The target is a toxin from Rhodobacterales.

Target sequence: MPEIKFTNAARRDLKSIFTYSTRKWGQQQAKRYADQLFVHVEKIASDAVFSKNIPSTPRDLRQSSVGRHLIIFEQTDGQILIVRVLHEAMDITRHIGQSD

Starting nanobody (VHH) binder, numbered sequentially along its chain: EVQLVESGGGLVQPGGSLRLSCAASGFDFVFLIIAWFRQAPGKEREFVAESRTPSSINYGASVVGRFTMSRDDSKNTVYLQMNSLRAEDTAVYYCAARDWLSDSTRYDYWGQGTLVTVSS

The two are predicted to dock like this:
């Protein structure tokens, strides 16, 4: 299974999602949702879930849906880099390209 | 700072069972990868099991099929159920943790260890 890494932006996204989910649903439900996201990240790395290219980006990025979010990632030999975790309603191109 | 406390070690006969626990504090548990390692006297530390999520667990080849790791996020605790114990399982068992979101794959947080002795 490829090595899984996260950009600084993706790390911030995940922590913000957990904070928001905790406020909205309480800590136990937020933990369950965070687990769902992390399980999906592992499924991306094992090529066990649907994903598709994001057209018209300067990087060779892919996306995969889980819950109310899109996981934006880059795949290279031996590595999956999680670039962002965006709410499904967000404009992907507006939010891609933020530096680590 | 992350703190890890192991418990449940002891003396057991070959073929017996033990359950180890590791209680964690000082962080958001959901972001931690938690693992069990062991070290027998005079030997290098050996990977035993690792939990990335409650449903994603990897095992070392020497223990697969005999040991079961589990994770209870509501109690900030991981467990190691050790069945069919053998003399070569005698070791100090350590709980270790790392931040899944970190770039480093090094386990930076370690418990004190709990001794398991398998002897007839």
């Amino acid at each position: 299974m490829p090595e899984i890494k996260f950009t600084n932006a993706a790390r911030r996204d995940l922590k913000s999602i957990f904070t928001y989910s905790t406020r909205k649903w309480g800590q136990q439900q937020a933990k369950r949702y965070a687990d769902q996201l992390f399980v999906h990240v592992e499924k991306i790395a094992s090529d066990a879930v649907f994903s598709k290219n994001i057209p018209s980006t300067p990087r060779d990025l892919r996306q995969s849906s889980v819950g109310r979010h899109l996981i934006i990632f880059e795949q290279t030999d031996g590595q999956i880099l999680i670039v962002r975790v965006l709410h499904e309603a967000m404009d992907i191109t507006r939010h891609i390209g933020q530096s680590d | 700072e992350v703190q890890l406390v192991e418990s449940g070690g002891g003396l057991v006969q070959p073929g017996g069972s033990l359950r180890l626990s590791c209680a964690a504090s000082g962080f958001d548990f959901v972001f931690l990868i938690i693992a069990w390692f062991r070290q027998a006297p005079g030997k290098e530390r050996e990977f035993v099991a690792e939990s990335r999520t409650p449903s994603s667990i990897n095992y070392g080849a020497s223990v697969v099929g005999r040991f079961t790791m589990s994770r209870d996020d509501s109690k900030n605790t991981v467990y190691l159920q050790m069945n069919s114990l053998r003399a070569e399982d005698t070791a100090v068992y350590y709980c270790a943790a790392r931040d899944w979101l970190s770039d480093s794959t090094r386990y930076d947080y370690w418990g004190q260890g709990t001794l398991v002795t398998v002897s007839s």

Structures and binding changes alike are computed rather than measured, and reflect how each variant's interface fares in prediction.

## Candidate 1: position 30

The change p.Val30Trp, in the binder's CDR1, sends computed binding sharply down. In the parent (the best design so far, here the starting one), Val30 rests against the target's helical residues Phe18 and Ala34. The tryptophan variant has no reliable predicted placement on the target, which suggests that this spot cannot accommodate a large ring in place of a compact side chain.

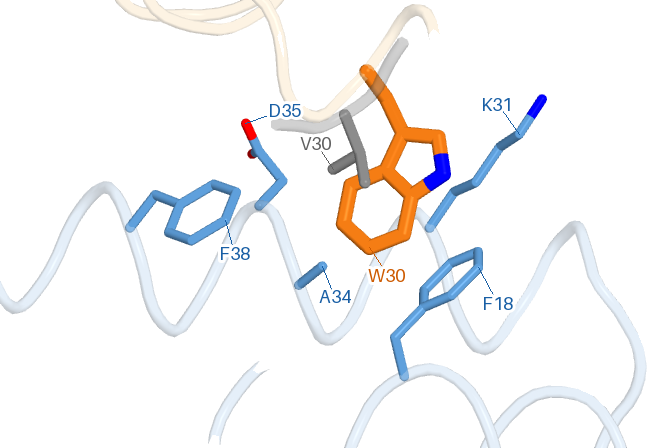
The p.Val30Trp change beside target Phe18 and Ala34, with the old side chain in gray, the new one in orange and target residues in blue. Dashes in these pictures mark polar contacts in a single prediction; the description keeps to bonds found in a majority of the models.

## Candidate 2: position 52

In CDR2, p.Arg52Asn is strongly disfavored by the calculation. Arg52 only grazes target Ile4 and Glu42, yet with asparagine the binding mode becomes uncertain. Such light contact does not explain the loss, although a long, positive side chain may help by complementing the negative Glu42.

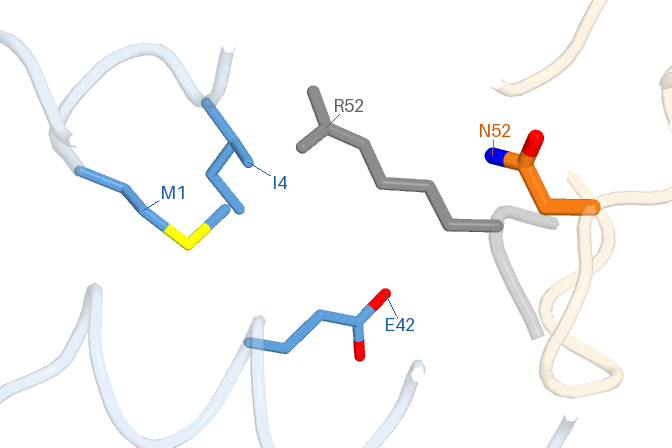
The p.Arg52Asn change with target Ile4 and Glu42.

## Candidate 3: position 101

Computed binding drops steeply with p.Leu101Val in CDR3. Leu101 lies against target Phe6, Arg11, Lys15 and Phe38, and its backbone forms a hydrogen bond to Arg11. No dependable complex emerges for valine. It is also hydrophobic, but shorter and branched nearer the backbone, so the site probably needs leucine's shape as well as its nonpolar character.

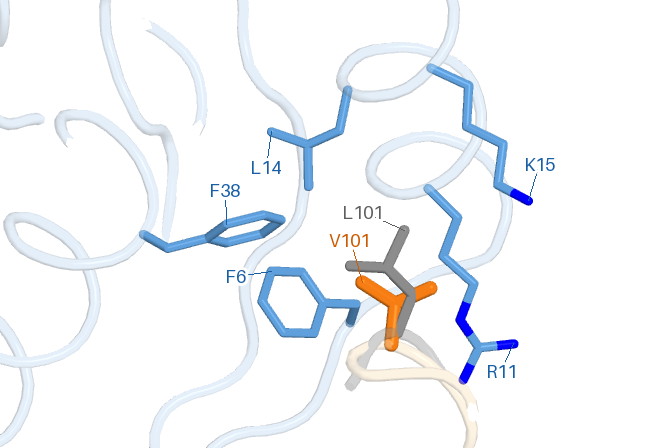
The p.Leu101Val change among target Phe6, Arg11, Lys15 and Phe38.

## Candidate 4: positions 100 and 103

Together, the CDR3 changes p.Trp100Leu and p.Asp103Leu are heavily disfavored by the calculation. In the parent, Trp100 covers target Phe6, Phe38 and Glu42, while Asp103 forms a salt bridge with target Arg11. The variant cannot be placed with confidence. It gives up both a broad aromatic surface and a charge pair, and either loss could be responsible.

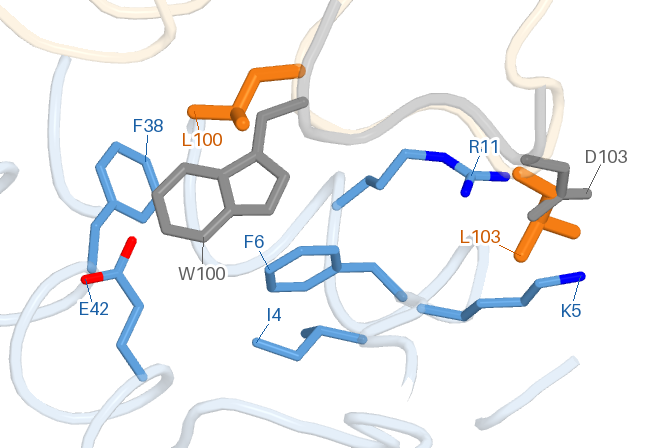
The p.Trp100Leu and p.Asp103Leu changes with target Phe6, Arg11, Phe38 and Glu42.

## Candidate 5: positions 52 and 54

Combining p.Arg52Tyr and p.Pro54Leu in CDR2 lowers computed binding greatly. The pair removes the arginine near target Glu42 and the proline that sits against target Asp35, leaving no well-defined docking. Neither new side chain complements an acidic neighbor, but this candidate cannot separate their effects.

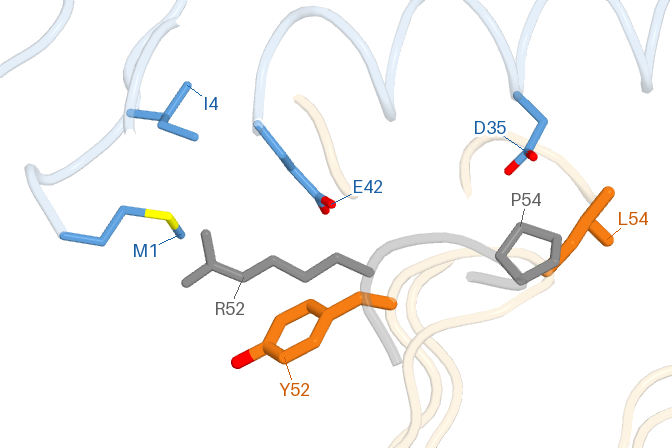
The p.Arg52Tyr and p.Pro54Leu changes with target Ile4, Asp35 and Glu42.

## Candidate 6: position 52

With p.Arg52His in CDR2, computed binding falls far below the parent's. The arginine's faint contacts with target Ile4 and Glu42 give way to an unresolved interface. Histidine is shorter and mostly uncharged at neutral pH, so, like asparagine, it may lack the reach and charge that suit Glu42.

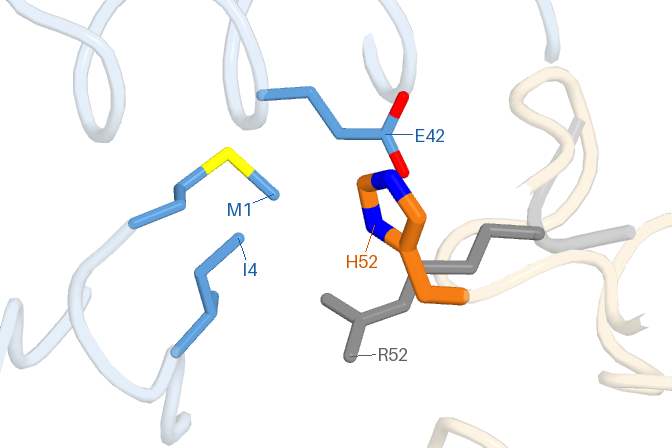
The p.Arg52His variant laid onto the parent's pose, near target Ile4 and Glu42.

## Candidate 7: position 53

The CDR2 change p.Thr53Leu is disfavored by the calculation. Thr53 nestles against Phe38 and Val39 on a target helix, whereas the leucine variant has no trustworthy pose. Leucine would seem to suit these nonpolar neighbors, so the result may reflect limited room or a need for threonine's particular shape.

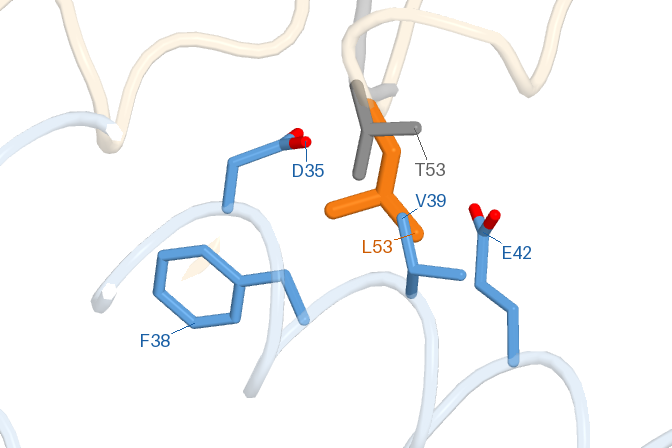
The p.Thr53Leu variant laid onto the parent's pose, beside target Phe38 and Val39.

## Candidate 8: position 30

Computed binding goes down with p.Val30Tyr in CDR1. Valine's fit against target Phe18 and Ala34 is replaced by an uncertain arrangement. The decline is less severe than with tryptophan, but it again suggests that an aromatic ring is too much for this space.

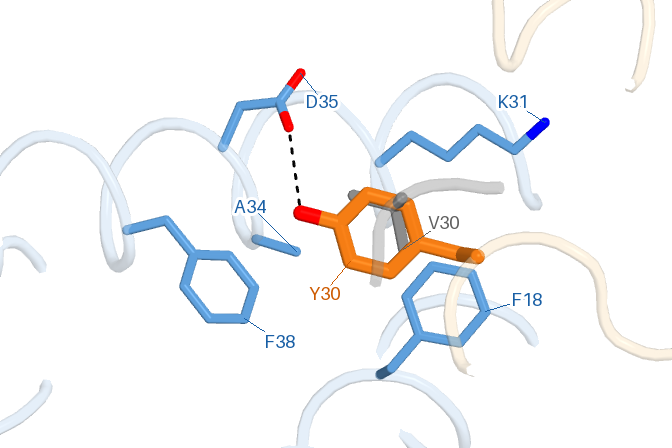
The p.Val30Tyr change near target Phe18 and Ala34.

## Candidate 9: position 31

Also in CDR1, p.Phe31Tyr is strongly disfavored by the calculation. Binder Phe31 packs among target Lys15, Phe18 and Phe38, and the prediction finds no convincing placement once it becomes tyrosine. The only addition is a hydroxyl group, which may be too bulky or too polar for this largely hydrophobic setting.

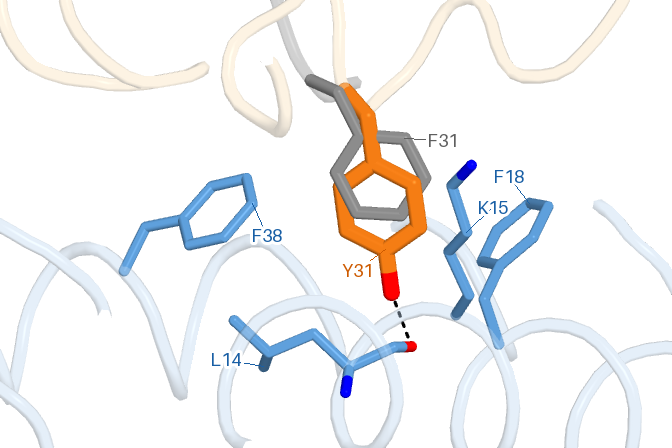
The p.Phe31Tyr change among target Leu14, Lys15, Phe18 and Phe38.

## Candidate 10: positions 28 and 55

The pair p.Asp28Ile in CDR1 and p.Ser55Thr in CDR2 is favored by the calculation and becomes the new parent. Asp28 hardly reaches target Phe18, whereas Ile28 packs against it. Thr55, like the serine before it, only brushes target Val39. Placing a nonpolar side chain instead of a charge beside an aromatic ring is a plausible source of the gain, but neither change is tested alone.

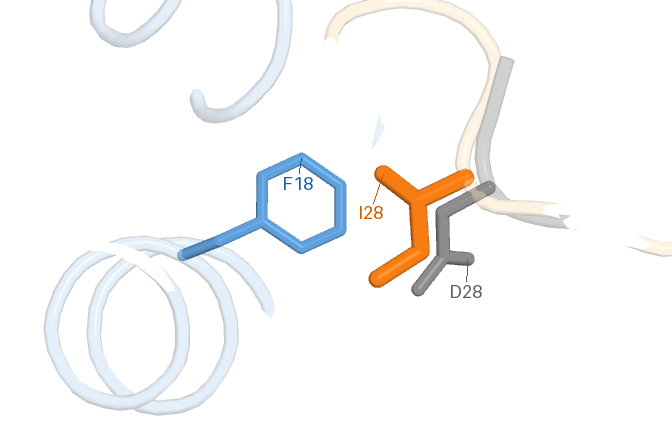
The p.Asp28Ile change beside target Phe18.

## Candidate 11: positions 31 and 55

With p.Phe31Leu in CDR1 and p.Thr55His in CDR2, computed binding goes down sharply. The parent's Phe31 contacts target Lys15, Phe18 and Phe38, while Thr55 is at the margin of target Val39. The variant yields no reliable complex. Losing the well-packed ring seems the likelier cause, though the larger histidine could also interfere.

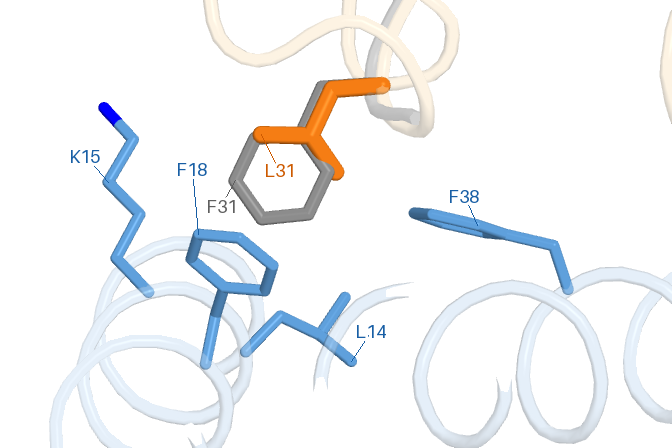
The p.Phe31Leu change with target Lys15, Phe18 and Phe38.

## Candidate 12: position 30

The calculation strongly disfavors p.Val30Ile in CDR1. In this parent, Val30 touches target Phe18, Lys31 and Ala34, and a single extra carbon leaves the docking in doubt. All the replacements tried here are larger than valine, which points to a tight fit. Size alone does not explain the severity, since the bulkier tyrosine costs less on the earlier parent.

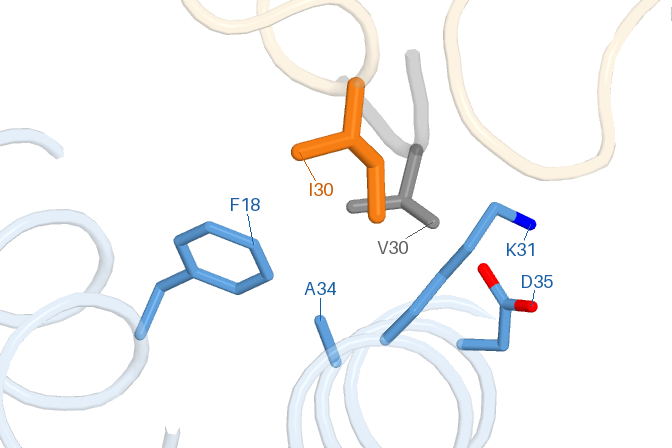
The p.Val30Ile change with target Phe18, Lys31 and Ala34.

## Candidate 13: position 52

On its own, the CDR2 change p.Arg52Tyr brings a large fall in computed binding. Arg52 now lies against target Glu42, while the tyrosine variant has no settled position. Asparagine, histidine and tyrosine differ in size, yet all fare poorly, which supports the inference that this site needs a long, positively charged side chain.

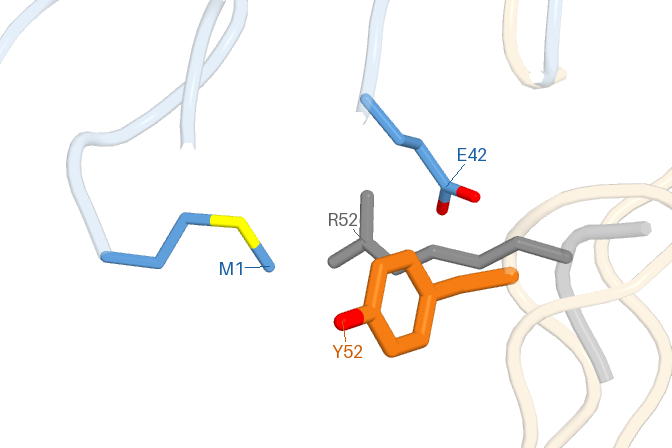
The p.Arg52Tyr variant laid onto the parent's pose, near target Met1 and Glu42.

## Candidate 14: positions 53 and 101

The changes p.Thr53Asp in CDR2 and p.Leu101Phe in CDR3 are heavily disfavored by the calculation. Thr53 contacts target Phe38 and Val39, and Leu101 contacts target Phe6, Arg11 and Phe38, with a backbone hydrogen bond to Arg11. No credible interface is predicted for the pair. Aspartate would put a charge against nonpolar residues and phenylalanine may crowd the leucine site, but their contributions cannot be separated.

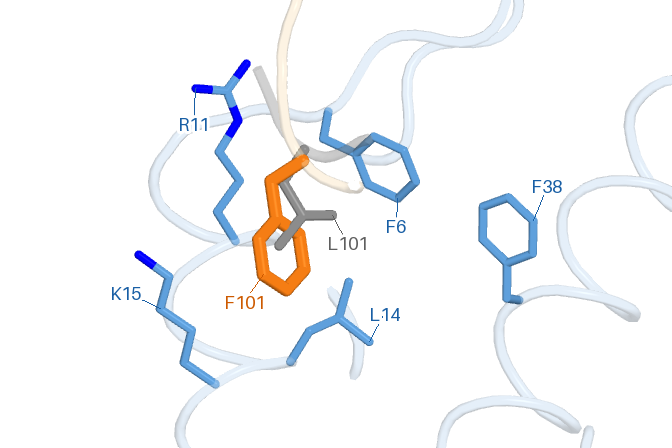
The p.Leu101Phe change among target Phe6, Arg11 and Phe38.

## Candidate 15: position 58

Computed binding goes up with p.Asn58Ser in CDR2, and the change is carried forward. Neither asparagine nor serine makes a persistent contact with the target, so the contacts do not explain the gain. An indirect effect on the loop's conformation is possible.

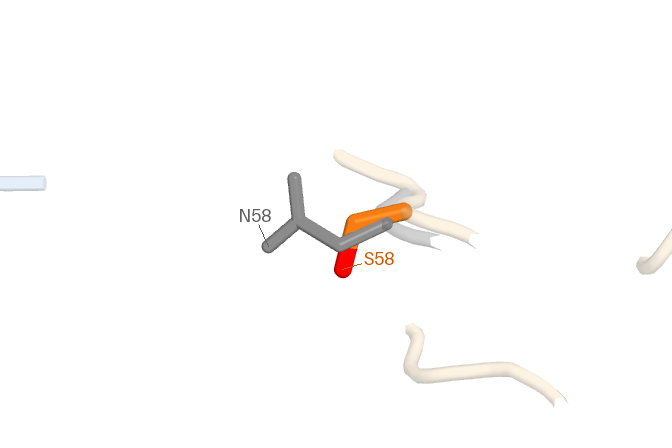
The p.Asn58Ser change, with no target residue close enough to be drawn.

## Candidate 16: position 54

The calculation favors p.Pro54Ser in CDR2, making this candidate the parent. Proline simply leans on target Asp35, whereas serine hydrogen-bonds to it through both backbone and side chain. Serine has a backbone NH and a hydroxyl, both absent from proline, and these donors probably suit the carboxylate better. Nearby, binder Val30 gains contact with target Asp35 and loses it with target Lys31.

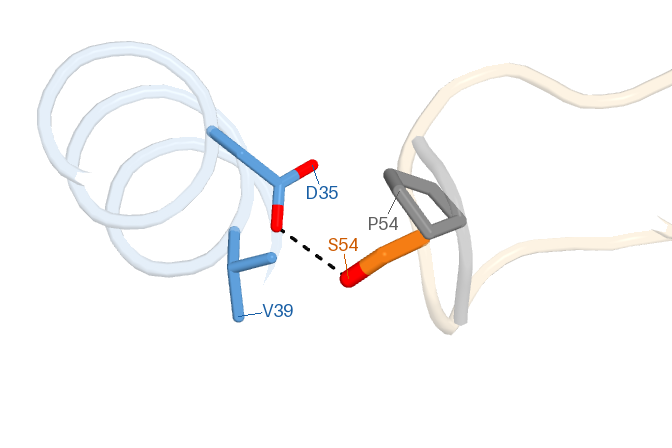
The p.Pro54Ser change with target Asp35 and Val39.

## Candidate 17: positions 100 and 103

In CDR3, p.Trp100Met together with p.Asp103Tyr brings computed binding down. Trp100 spans target Ile4, Phe6, Phe38 and Glu42, but methionine retains only Phe38. Tyr103 trades the salt bridge with target Arg11 for packing against that residue and a backbone hydrogen bond to target Lys5. Binder Thr53 gains packing and a hydrogen bond with target Glu42, and binder Val30 regains target Lys31. These additions apparently fail to offset the lost ring and charge pair, whose separate importance remains unknown.

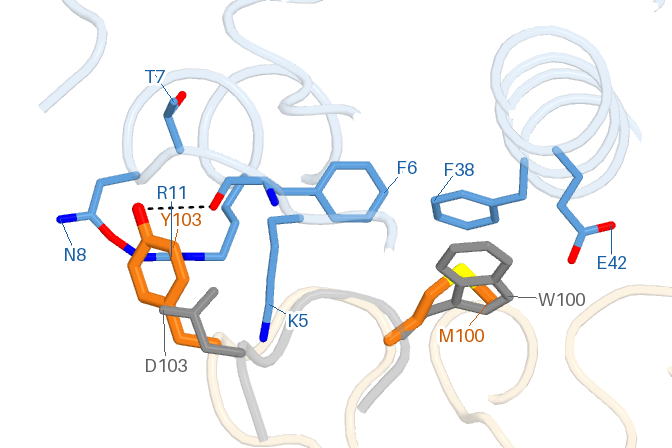
The p.Trp100Met and p.Asp103Tyr changes with target Lys5, Phe6, Arg11, Phe38 and Glu42.

## Candidate 18: position 28

Computed binding is essentially unchanged by p.Ile28Val in CDR1, and the parent keeps its isoleucine. Both side chains rest on target Phe18, suggesting that either branched hydrophobic residue is enough for this contact.

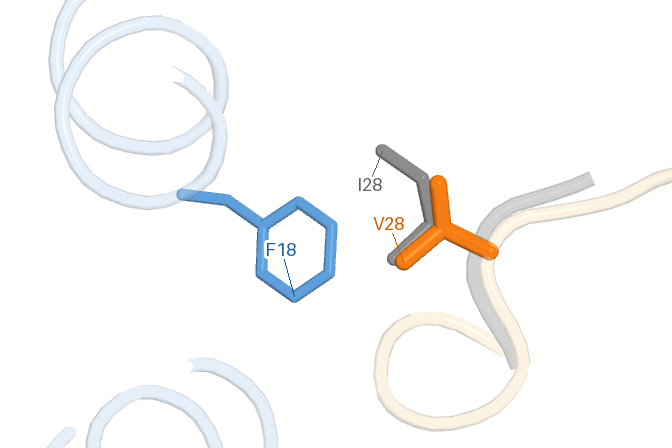
The p.Ile28Val change beside target Phe18.

## Candidate 19: position 56

The calculation is about neutral toward p.Ser56Asn in CDR2, and the change is not retained. Asparagine keeps serine's hydrogen bond to target Glu42 and also packs against that residue. Elsewhere, binder Val30 reaches target Lys31, binder Trp100 reaches target Val41, and binder Asp103 gains a backbone hydrogen bond to target Lys5. The extra contacts bring no clear predicted benefit, and either polar side chain appears adequate.

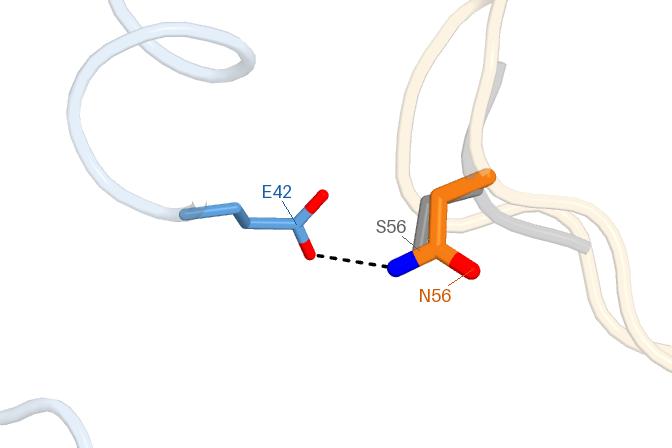
The p.Ser56Asn change beside target Glu42.

## Final design and target preferences

Candidate 16 is the best design overall, carrying p.Asp28Ile, p.Pro54Ser, p.Ser55Thr and p.Asn58Ser. Its computed binding is far above that of the starting design, and its interface is predicted with confidence.

Final sequence: EVQLVESGGGLVQPGGSLRLSCAASGFIFVFLIIAWFRQAPGKEREFVAESRTSTSISYGASVVGRFTMSRDDSKNTVYLQMNSLRAEDTAVYYCAARDWLSDSTRYDYWGQGTLVTVSS

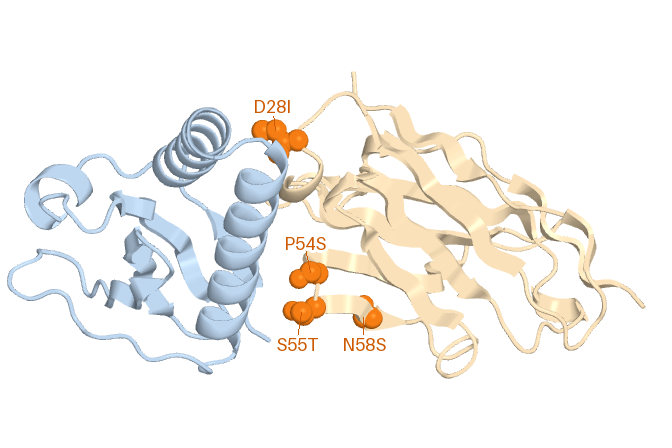
The final complex, with the target in pale blue, the binder in pale orange and the side chains that differ from the start as orange spheres.

The predictions favor a closely fitted hydrophobic center around target Phe38. In the final model, binder Phe31, Thr53, Trp100 and Leu101 all meet this residue, and Trp100 and Leu101 also reach Phe6 on a target strand. Target Phe18 is best served by valine at binder position 30 and isoleucine or valine at position 28.

Around that center, the predictions favor partners for the target's charges. Binder Arg52 forms a salt bridge with target Glu42, which also takes a hydrogen bond from serine or asparagine at position 56. Binder Ser54 supplies hydrogen bonds to target Asp35, and binder Asp103 pairs with target Arg11. Framework residues Asp73 and Asn76 hydrogen-bond to target Lys31, although Asp73 also sits near the like-charged target Asp35, and neither is varied here.

The calculation argues against enlarging binder Val30 or Thr53, adding a hydroxyl to Phe31, shortening Leu101, removing the charge of Arg52, or replacing Trp100 and Asp103 together. Even conservative changes in the hydrophobic center can be costly, so the predictions favor preserving its shape and matching the chemistry at its edges.